The starting design is a 91-residue minibinder that lays three helices against a mostly helical face of its target, an anti-sigma factor antagonist from Terasakiella.

Target sequence: MDISVREQGDECIVYISGKISFLDHDLFKEMIENMASSKAKTCILDLFDCTQLDSAGLGFFMHAHESFKQHEIELHVRNAHDHVERLLNIARFKDFMSINQLPAEEHLKHF

Starting binder sequence: NEEFLEGADRFLEFLKRENFSPDQLIELLDYIFEDDDPEDRDINLIFAEYAVSSLKKDPEFRSRFSDKEFDSLFSELDEKIEEAREKRKAQ

Predicted starting complex, target first:
């Protein structure tokens, strides 16, 4: 997994590429901690380049939800597709976070 | 190690959520076991084994189901785990 972060006002966009797996535990935890200590009011996880999510990755998304709720940070997921989108739907993550409710075209402008 | 146990516990707590029906839990395990990456397959299997074993012994989780629902659920979950074990051995 590779992470790139962009700040726009009180909005923070986290671009995730590759696979989110157990091996990414420390990197994902560090992202959560940095967001929680920031002045951000909104975190957007952009999954356009994200191809896979394993069972540990489901735990990472729940950890993010719990931490950001505690710090009053809105969590949104955008551009989830194929396997990742289906897994998030089966896992009922729409009960905790906005999924694919934001425009997709913003992704390309931030590379 | 500590990261492994933390990941497994987070997956267990994720599965304990009240918004899951038995059929949804079975569908979720079935879907995560479709992942063909050998490393993911090992992680998914180990986390699922840990979680299902723990859920069988959890009194609060047990209280959500009748005896019939509980037996049916864990019969299906155990079958999915065994199928995943056989797939891992075949590769």
């Amino acid at each position: 997994m590779d992470i790139s972060v962009r700040e726009q006002g009180d909005e923070c966009i986290v671009y995730i590429s590759g696979k989110i797996s157990f091996l990414d535990h420390d990197l994902f935890k560090e992202m959560i901690e940095n967001m929680a200590s920031s002045k951000a009011k909104t975190c957007i996880l952009d999954l356009f380049d994200c191809t896979q999510l394993d069972s540990a990755g489901l735990g990472f998304f729940m950890h993010a939800h719990e931490s950001f709720k505690q710090h009053e940070i809105e969590l949104h997921v955008r551009n989830a597709h194929d396997h990742v989108e289906r897994l998030l739907n089966i896992a009922r993550f729409k009960d905790f976070m906005s999924i694919n409710q934001l425009p997709a075209e913003e992704h390309l402008k931030h590379f | 190690n500590e990261e492994f146990l933390e990941g497994a516990d987070r997956f267990l707590e994720f599965l304990k959520r009240e918004n899951f029906s038995p059929d949804q839990l079975i569908e979720l395990l079935d879907y995560i076991f479709e992942d063909d990456d050998p490393e993911d397959r090992d992680i998914n299997l180990i986390f699922a084994e840990y979680a299902v074993s723990s859920l069988k012994k959890d009194p609060e989780f047990r209280s959500r189901f009748s005896d019939k629902e509980f037996d049916s659920l864990f019969s299906e979950l155990d079958e999915k785990i065994e199928e995943a074990r056989e797939k891992r051995k075949a590769q």

Every structure and every effect on binding described here is computed rather than measured.

On binder helix 1, Glu6 and Arg10 form salt bridges with target Lys29 and Glu66, respectively. Binder Phe11 rests on target Ser55, and binder Phe14 lies against target Met62, Ala91 and Phe93. Helix 2 sets Tyr31 along the target helix bearing His83 and Ile90. From helix 3, Asn44 hydrogen-bonds to target Ser55, while Asp40 sits between target Lys19 and Asp54.

Each variant makes substitutions in the best binder so far, the incumbent, and is judged against it.

## Variant 1: F14Y

Would ordering F14Y give us a better binder than we have now?

Result: No, a worse binder is predicted. Binder Tyr14 keeps target Met62 but trades Ala91 and Phe93 for Phe96. A buried hydroxyl needs a hydrogen-bond partner, so this nonpolar patch probably accommodates it poorly.

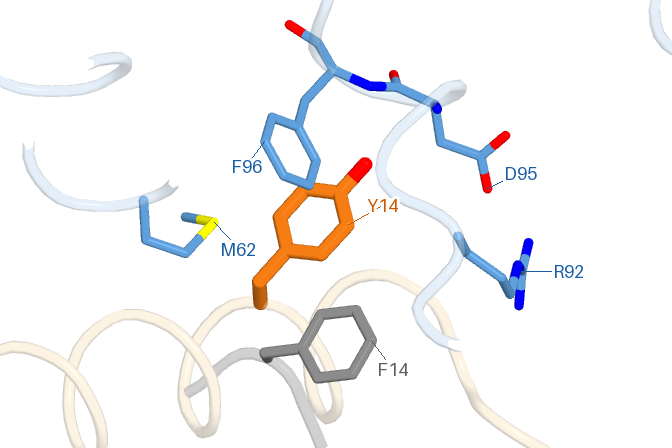
F14Y near target Met62 and Phe96, with the old binder laid onto the new pose, the old side chain gray, the new one orange and target residues blue. The close-ups each come from a single predicted structure, whose polar contacts are dashed; only those that persist from model to model count as bonds in the text.

## Variant 2: Q24D

Would you keep the Q24D variant or drop it?

Result: Either way; predicted binding doesn't shift. On binder helix 2, Gln24 only grazes target Arg92, whereas Asp24 forms a salt bridge with it. The attraction may merely repay the cost of taking water away from the charges. The incumbent stays.

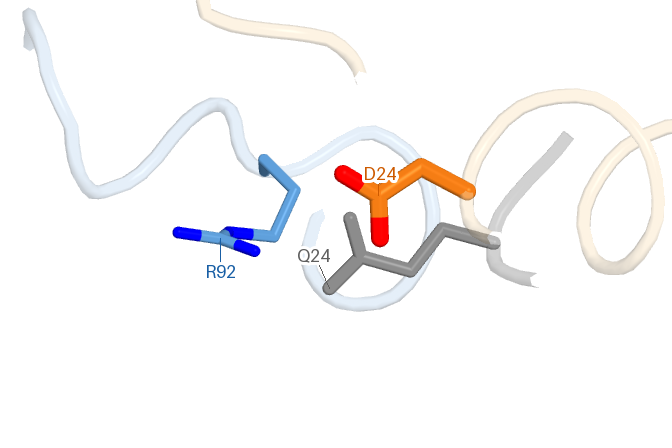
Q24D beside target Arg92.

## Variant 3: F4H and E6M

How would F4H with E6M change the binder's engagement with the target?

Result: The pair weakens modelled engagement. Binder His4 still lies against target Phe22, as the phenylalanine does, but Met6 gives up the glutamate's hydrogen bond to target His25 and salt bridge to Lys29. That loss is a plausible cause, although neither substitution is tested alone.

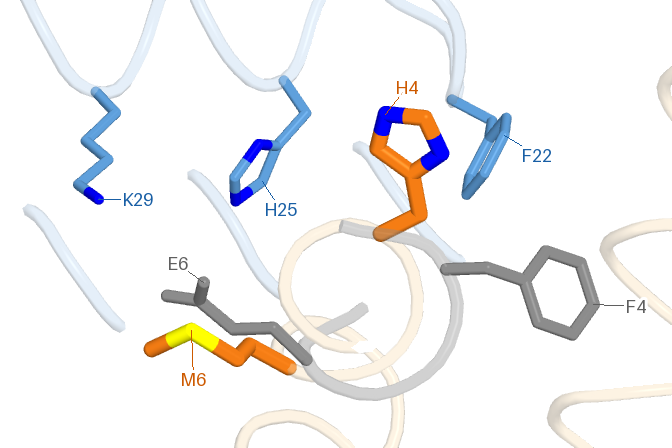
F4H and E6M with target Phe22, His25 and Lys29.

## Variant 4: F11S

Would F11S give us a better binder?

Result: No, a far worse one is predicted. Binder Phe11 rests on target Ser55, but with serine the complex cannot be modelled reliably, so there are no new contacts to read. Removing a large ring may leave a gap beneath helix 1.

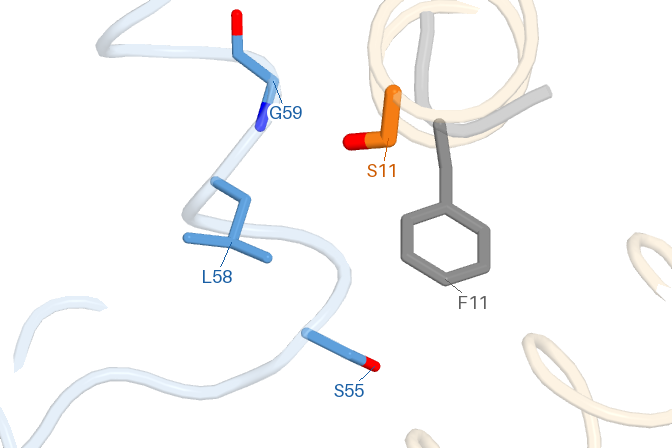
F11S with target Ser55, Leu58 and Gly59.

## Variant 5: D40K

Should we keep D40K or drop it?

Result: Drop it; computed binding suffers. Binder Asp40 has mixed company, pairing with target Lys19 while sitting near the negative Asp54. Lysine relieves that repulsion and hydrogen-bonds to target Gln52 and His83. However, it forfeits the salt bridge and brings a positive charge toward target Lys19, which may cost more.

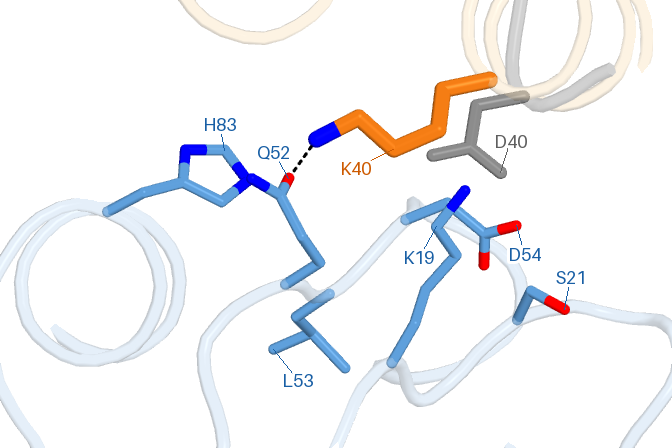
D40K among target Lys19, Gln52, Asp54 and His83.

## Variant 6: F11H

What would F11H do to engagement?

Result: It is predicted to weaken it. Binder residue 11 moves from target Ser55 to Met62 and Phe93. Meanwhile binder Phe14 loses target Ala91 and Phe93, and binder Phe20 also loses that alanine. A polar ring seems a poor stand-in for phenylalanine, though it costs less than serine.

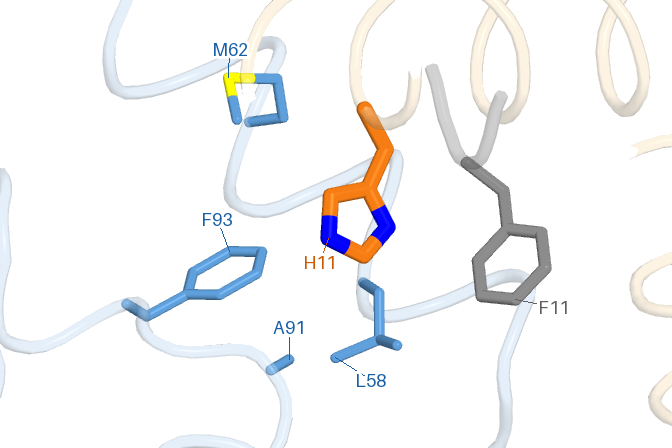
F11H near target Leu58, Met62, Ala91 and Phe93, with the old binder laid onto the new pose.

## Variant 7: R10F, E13R and N19T

Would ordering R10F, E13R and N19T together get us a better binder?

Result: Yes, a better binder is predicted. Binder Phe10 keeps the arginine's contacts with target Gly59 and His63 and adds His25 and Phe60. Glycine has no side chain, so it leaves room for a ring to lie close to the helix.

The salt bridge to target Glu66 passes to binder Arg13, which also hydrogen-bonds to target His63 from a previously unengaged position. In the binder loop, Thr19 is peripheral, much like Asn19. Gaining packing while preserving the charge pair may explain the result, but the credit belongs to the set. All three substitutions carry forward.

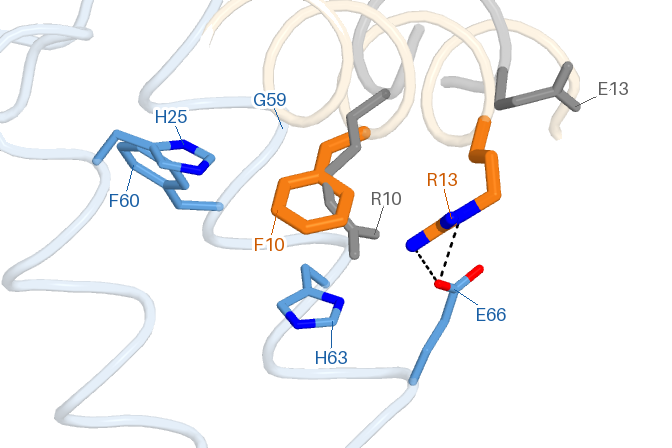
R10F and E13R with target His25, Gly59, Phe60, His63 and Glu66.

## Variant 8: T19S and N44R

Would you keep or drop a variant with T19S and N44R?

Result: Drop it; predicted binding suffers badly. Binder Asn44 hydrogen-bonds to the backbone and side chain of target Ser55, whereas Arg44 finds no lasting partner. Binder Ser19 loses only glancing contacts with target Arg92 and Asp95. The likelier cause is the loss of the short, well-placed amide, although the two changes are not separated.

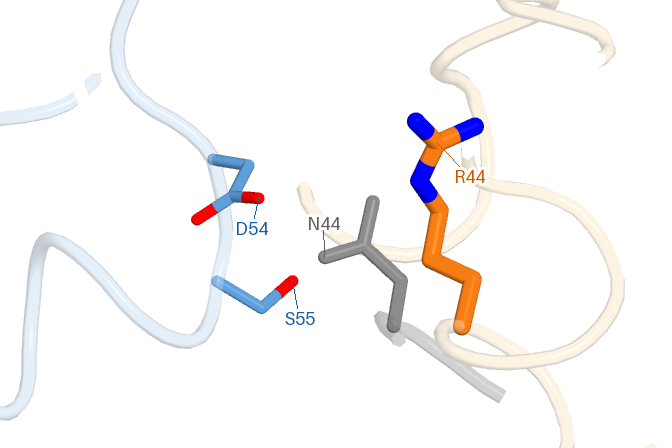
N44R beside target Asp54 and Ser55.

## Variant 9: Y31V

How would Y31V change the binder's engagement?

Result: It weakens computed engagement. Binder Val31 still touches target Arg86, Leu87 and Ile90 but lacks the tyrosine's hydrogen bond and packing with target His83. A new salt bridge from binder Glu34 to target Arg86 does not make up the difference. Binder Phe10 and Arg13 also shed contacts, so the cost in this incumbent may not be purely local.

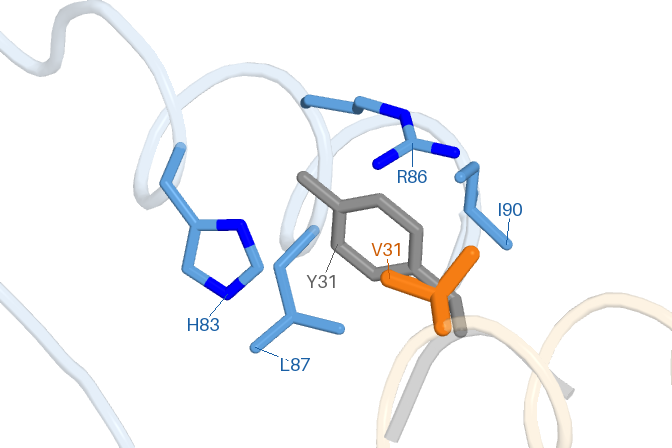
Y31V with target His83, Arg86, Leu87 and Ile90.

## Variant 10: F4W, D35G and I43K

Would F4W, D35G and I43K together improve on the incumbent?

Result: No, the prediction is a much worse binder. Binder Trp4 loses the contact with target Phe22, and binder Gly35 loses the hydrogen bond to target Gln52. Binder Lys43 still reaches target Phe22 but, unlike isoleucine, puts a positive charge near target Lys19. Any of these could contribute.

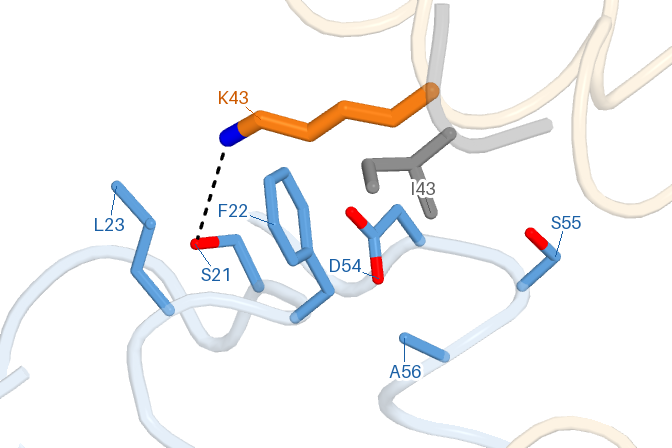
I43K near target Phe22, Asp54 and Ser55.

## Variant 11: E3Y

Is E3Y one to keep or to drop?

Result: Drop it; binding is expected to suffer. Binder Tyr3 removes a like-charge pairing with target Asp26 and lies against target Phe22 and His25, which looks attractive locally. Yet binder Glu6 and Phe10 both lose packing against that histidine, and Phe10 leaves target Phe60. The bulky ring may disturb its neighbours on helix 1.

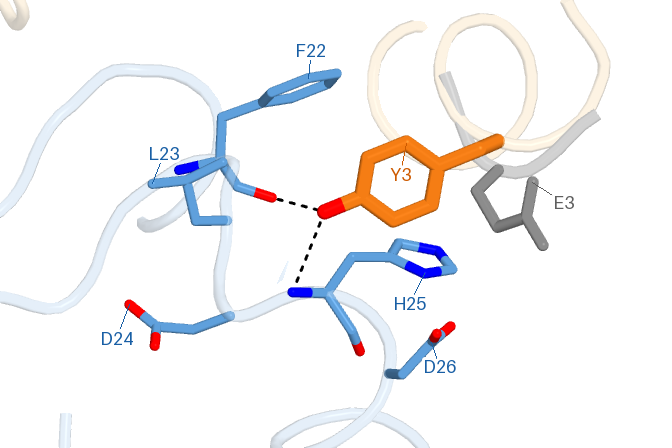
E3Y with target Phe22, His25 and Asp26.

## Variant 12: F20I

How would engagement respond to F20I?

Result: It weakens in the model. From the loop after binder helix 1, Phe20 covers target Ala91 and Arg92, while Ile20 only brushes the alanine. The shorter, branched side chain probably lacks the reach. Binder Phe10 and Arg13 lose contacts too, but the same losses recur in unrelated variants and say little about this position.

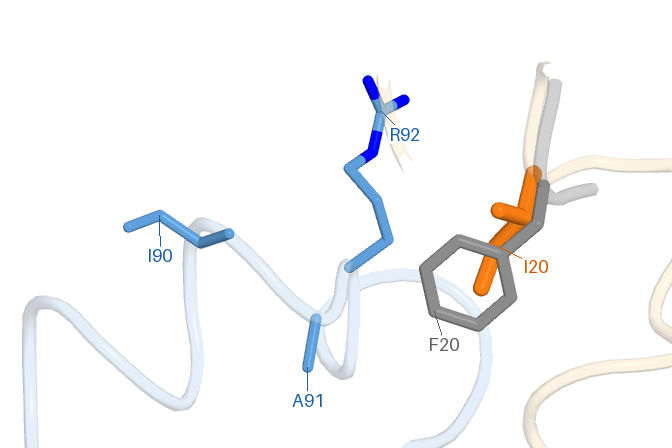
F20I beside target Ile90, Ala91 and Arg92.

## Variant 13: F14L and I32L

Would ordering F14L with I32L give us a better binder?

Result: Yes, the prediction is a better binder. Binder Leu14 retains target Leu58, Met62 and Phe93 while letting go of Ala91. On helix 2, binder Leu32 keeps the isoleucine's contact with target Leu58 and adds Leu87. Both sites remain hydrophobic, which suggests a better match of shape, though we cannot say which substitution supplies it. Both join the incumbent.

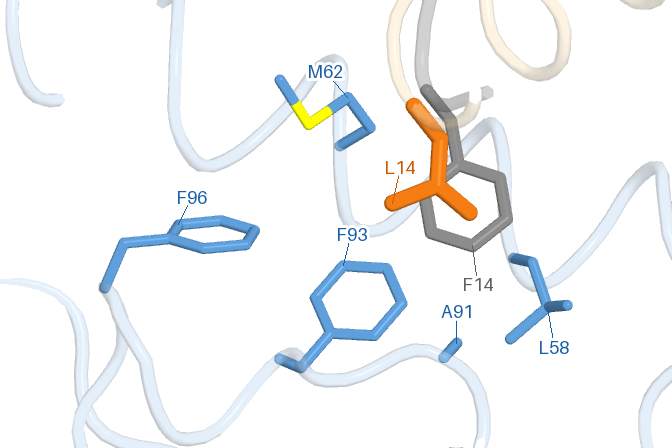
F14L among target Leu58, Met62, Ala91 and Phe93.

## Variant 14: D40S

Would you keep the D40S variant or drop it?

Result: Keep it; predicted binding improves. Binder Ser40 only skims target Lys19, Gln52 and Asp54, giving up the aspartate's salt bridge and hydrogen bond. In exchange, binder Glu39 pairs with target Lys19, and binder Asp35 hydrogen-bonds to target His83. Serine probably helps by ending the repulsion with target Asp54 without adding lysine's bulk or positive charge. D40S carries forward.

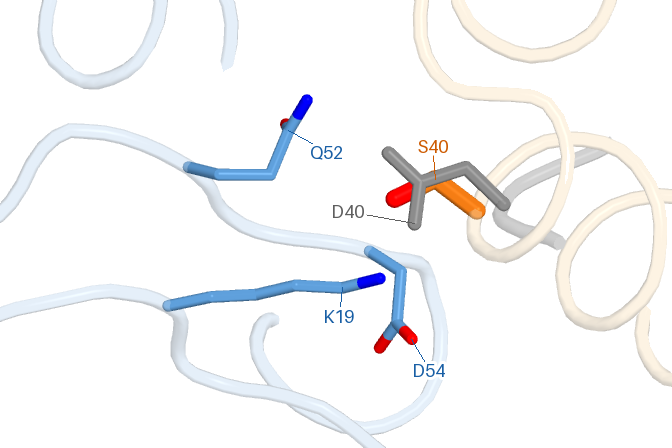
D40S with target Lys19, Gln52 and Asp54.

## Variant 15: Y31V

How would Y31V change engagement now that the binder carries F14L, I32L and D40S?

Result: It leaves predicted engagement about unchanged. Binder Val31 touches target Arg86 and Ile90 but loses His83 and Leu87, and binder Leu32 loses that leucine too. The contacts do not explain why a substitution that hurts in variant 9 is tolerated here; its cost apparently depends on the rest of the binder. The incumbent keeps Tyr31.

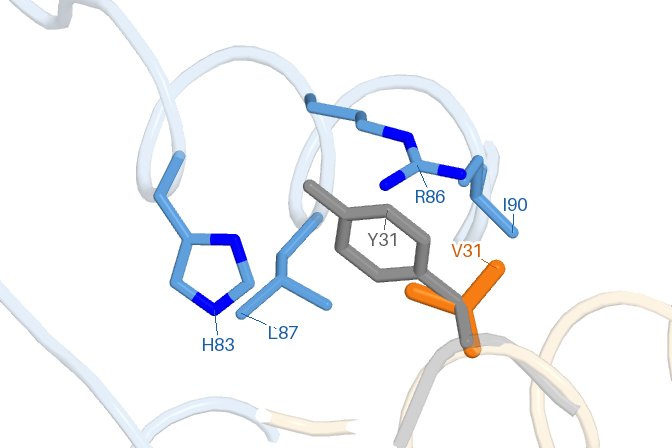
Y31V beside target His83, Arg86, Leu87 and Ile90.

## Variant 16: E3P, D35E and I43T

Would combining E3P, D35E and I43T give us a better binder?

Result: No, an equivalent binder is predicted. Binder Pro3 sheds the charge near target Asp26 but makes only faint contact. Binder Glu35 loses the hydrogen bonds to target Gln52 and His83, and binder Thr43 sits more loosely on target Phe22 and Asp54. New packing elsewhere, including binder Phe10 against target His25, may compensate. None is adopted.

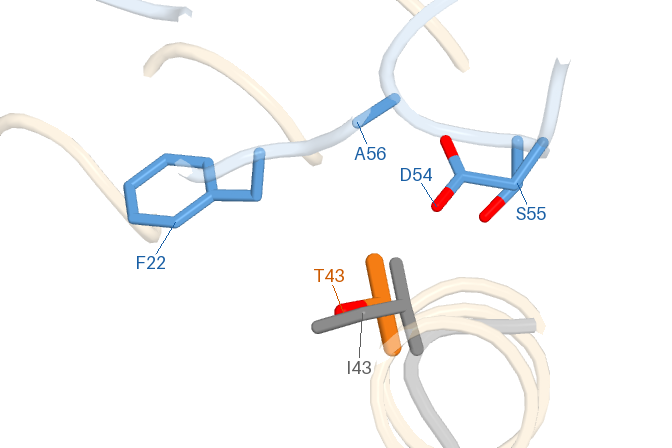
I43T with target Phe22, Asp54, Ser55 and Ala56.

## Variant 17: E3P and F20M

Should we keep or drop E3P with F20M?

Result: Either way; computed binding hardly moves. Binder Pro3 lies against target Phe22 and His25 without the glutamate's charge. Binder Met20 loses target Arg92 but holds Ala91, perhaps because methionine reaches farther than isoleucine. The two effects could also cancel. The incumbent stands.

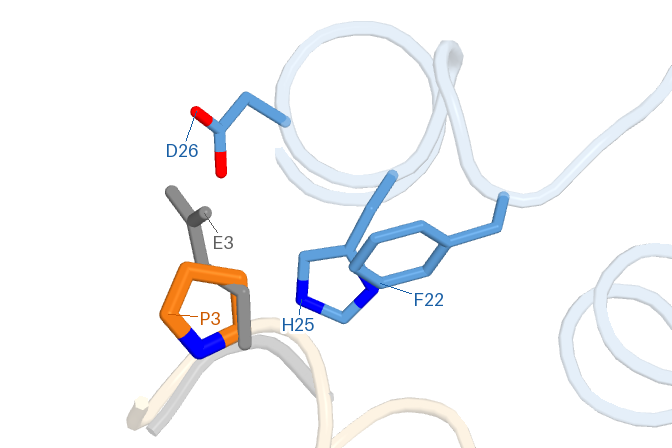
E3P near target Phe22, His25 and Asp26.

## Variant 18: I43T

How would I43T alone change engagement?

Result: It leaves modelled engagement essentially unchanged. Binder Thr43 keeps the contact with target Asp54 and loses Phe22. That loss may matter little because binder Glu3 and Phe47 also meet this ring in the incumbent. Ile43 stays.

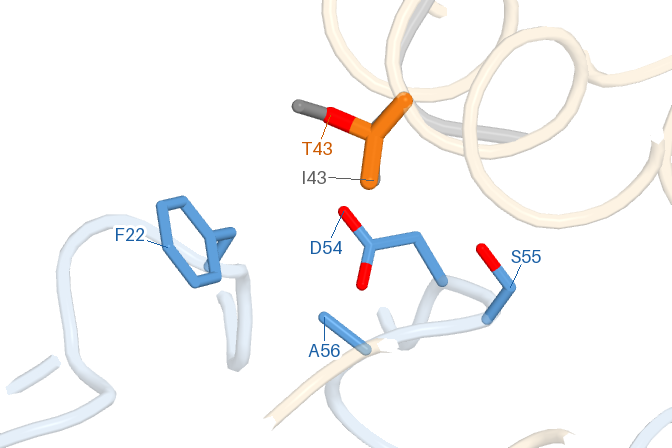
I43T beside target Phe22 and Asp54.

## What this target wants from a binder

The best design is variant 14, which carries R10F, E13R, F14L, N19T, I32L and D40S. It is predicted to bind far better than the start, and its interface is modelled with confidence.

Final binder sequence: NEEFLEGADFFLRLLKRETFSPDQLIELLDYLFEDDDPESRDINLIFAEYAVSSLKKDPEFRSRFSDKEFDSLFSELDEKIEEAREKRKAQ

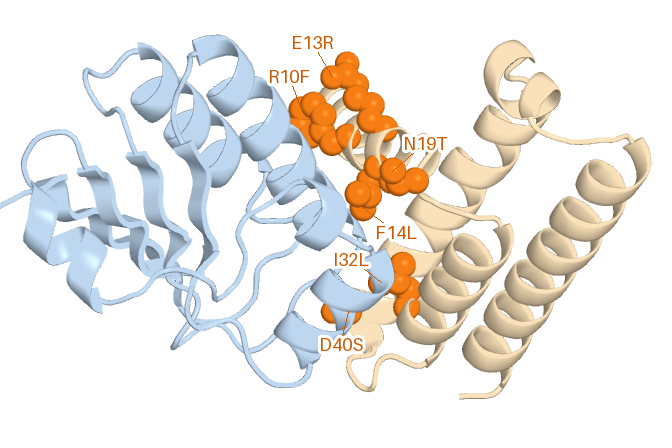
The whole final complex, with the target pale blue, the binder pale orange and side chains that differ from the start as orange spheres.

The predictions favor a hydrophobic face on binder helix 1: Phe10 over target Gly59, Phe60 and His63, Phe11 against target Ser55 and Leu58, and Leu14 against target Leu58, Met62 and Phe93. Binder Leu32 extends this surface to target Leu87, and binder position 20 suits a nonpolar side chain long enough to reach target Ala91. The evidence for Phe10, Leu14 and Leu32 comes from grouped substitutions.

Around that core, they favor well-matched polar groups: binder Asn44 at target Ser55, binder Glu6 at target His25 and Lys29, and binder Arg13 at target Glu66. At binder position 40, between opposite target charges, small neutral serine does better than aspartate or lysine. Binder Tyr31 is the safer choice beside target His83, since valine is tolerated in only one of two backgrounds, while binder position 43 accepts threonine.

In the binder, the predictions argue against serine or histidine at 11, tyrosine at 3 or 14, isoleucine at 20 and lysine at 40. With less certainty, because other substitutions accompany them, they also disfavor methionine at 6, lysine at 43 and arginine at 44.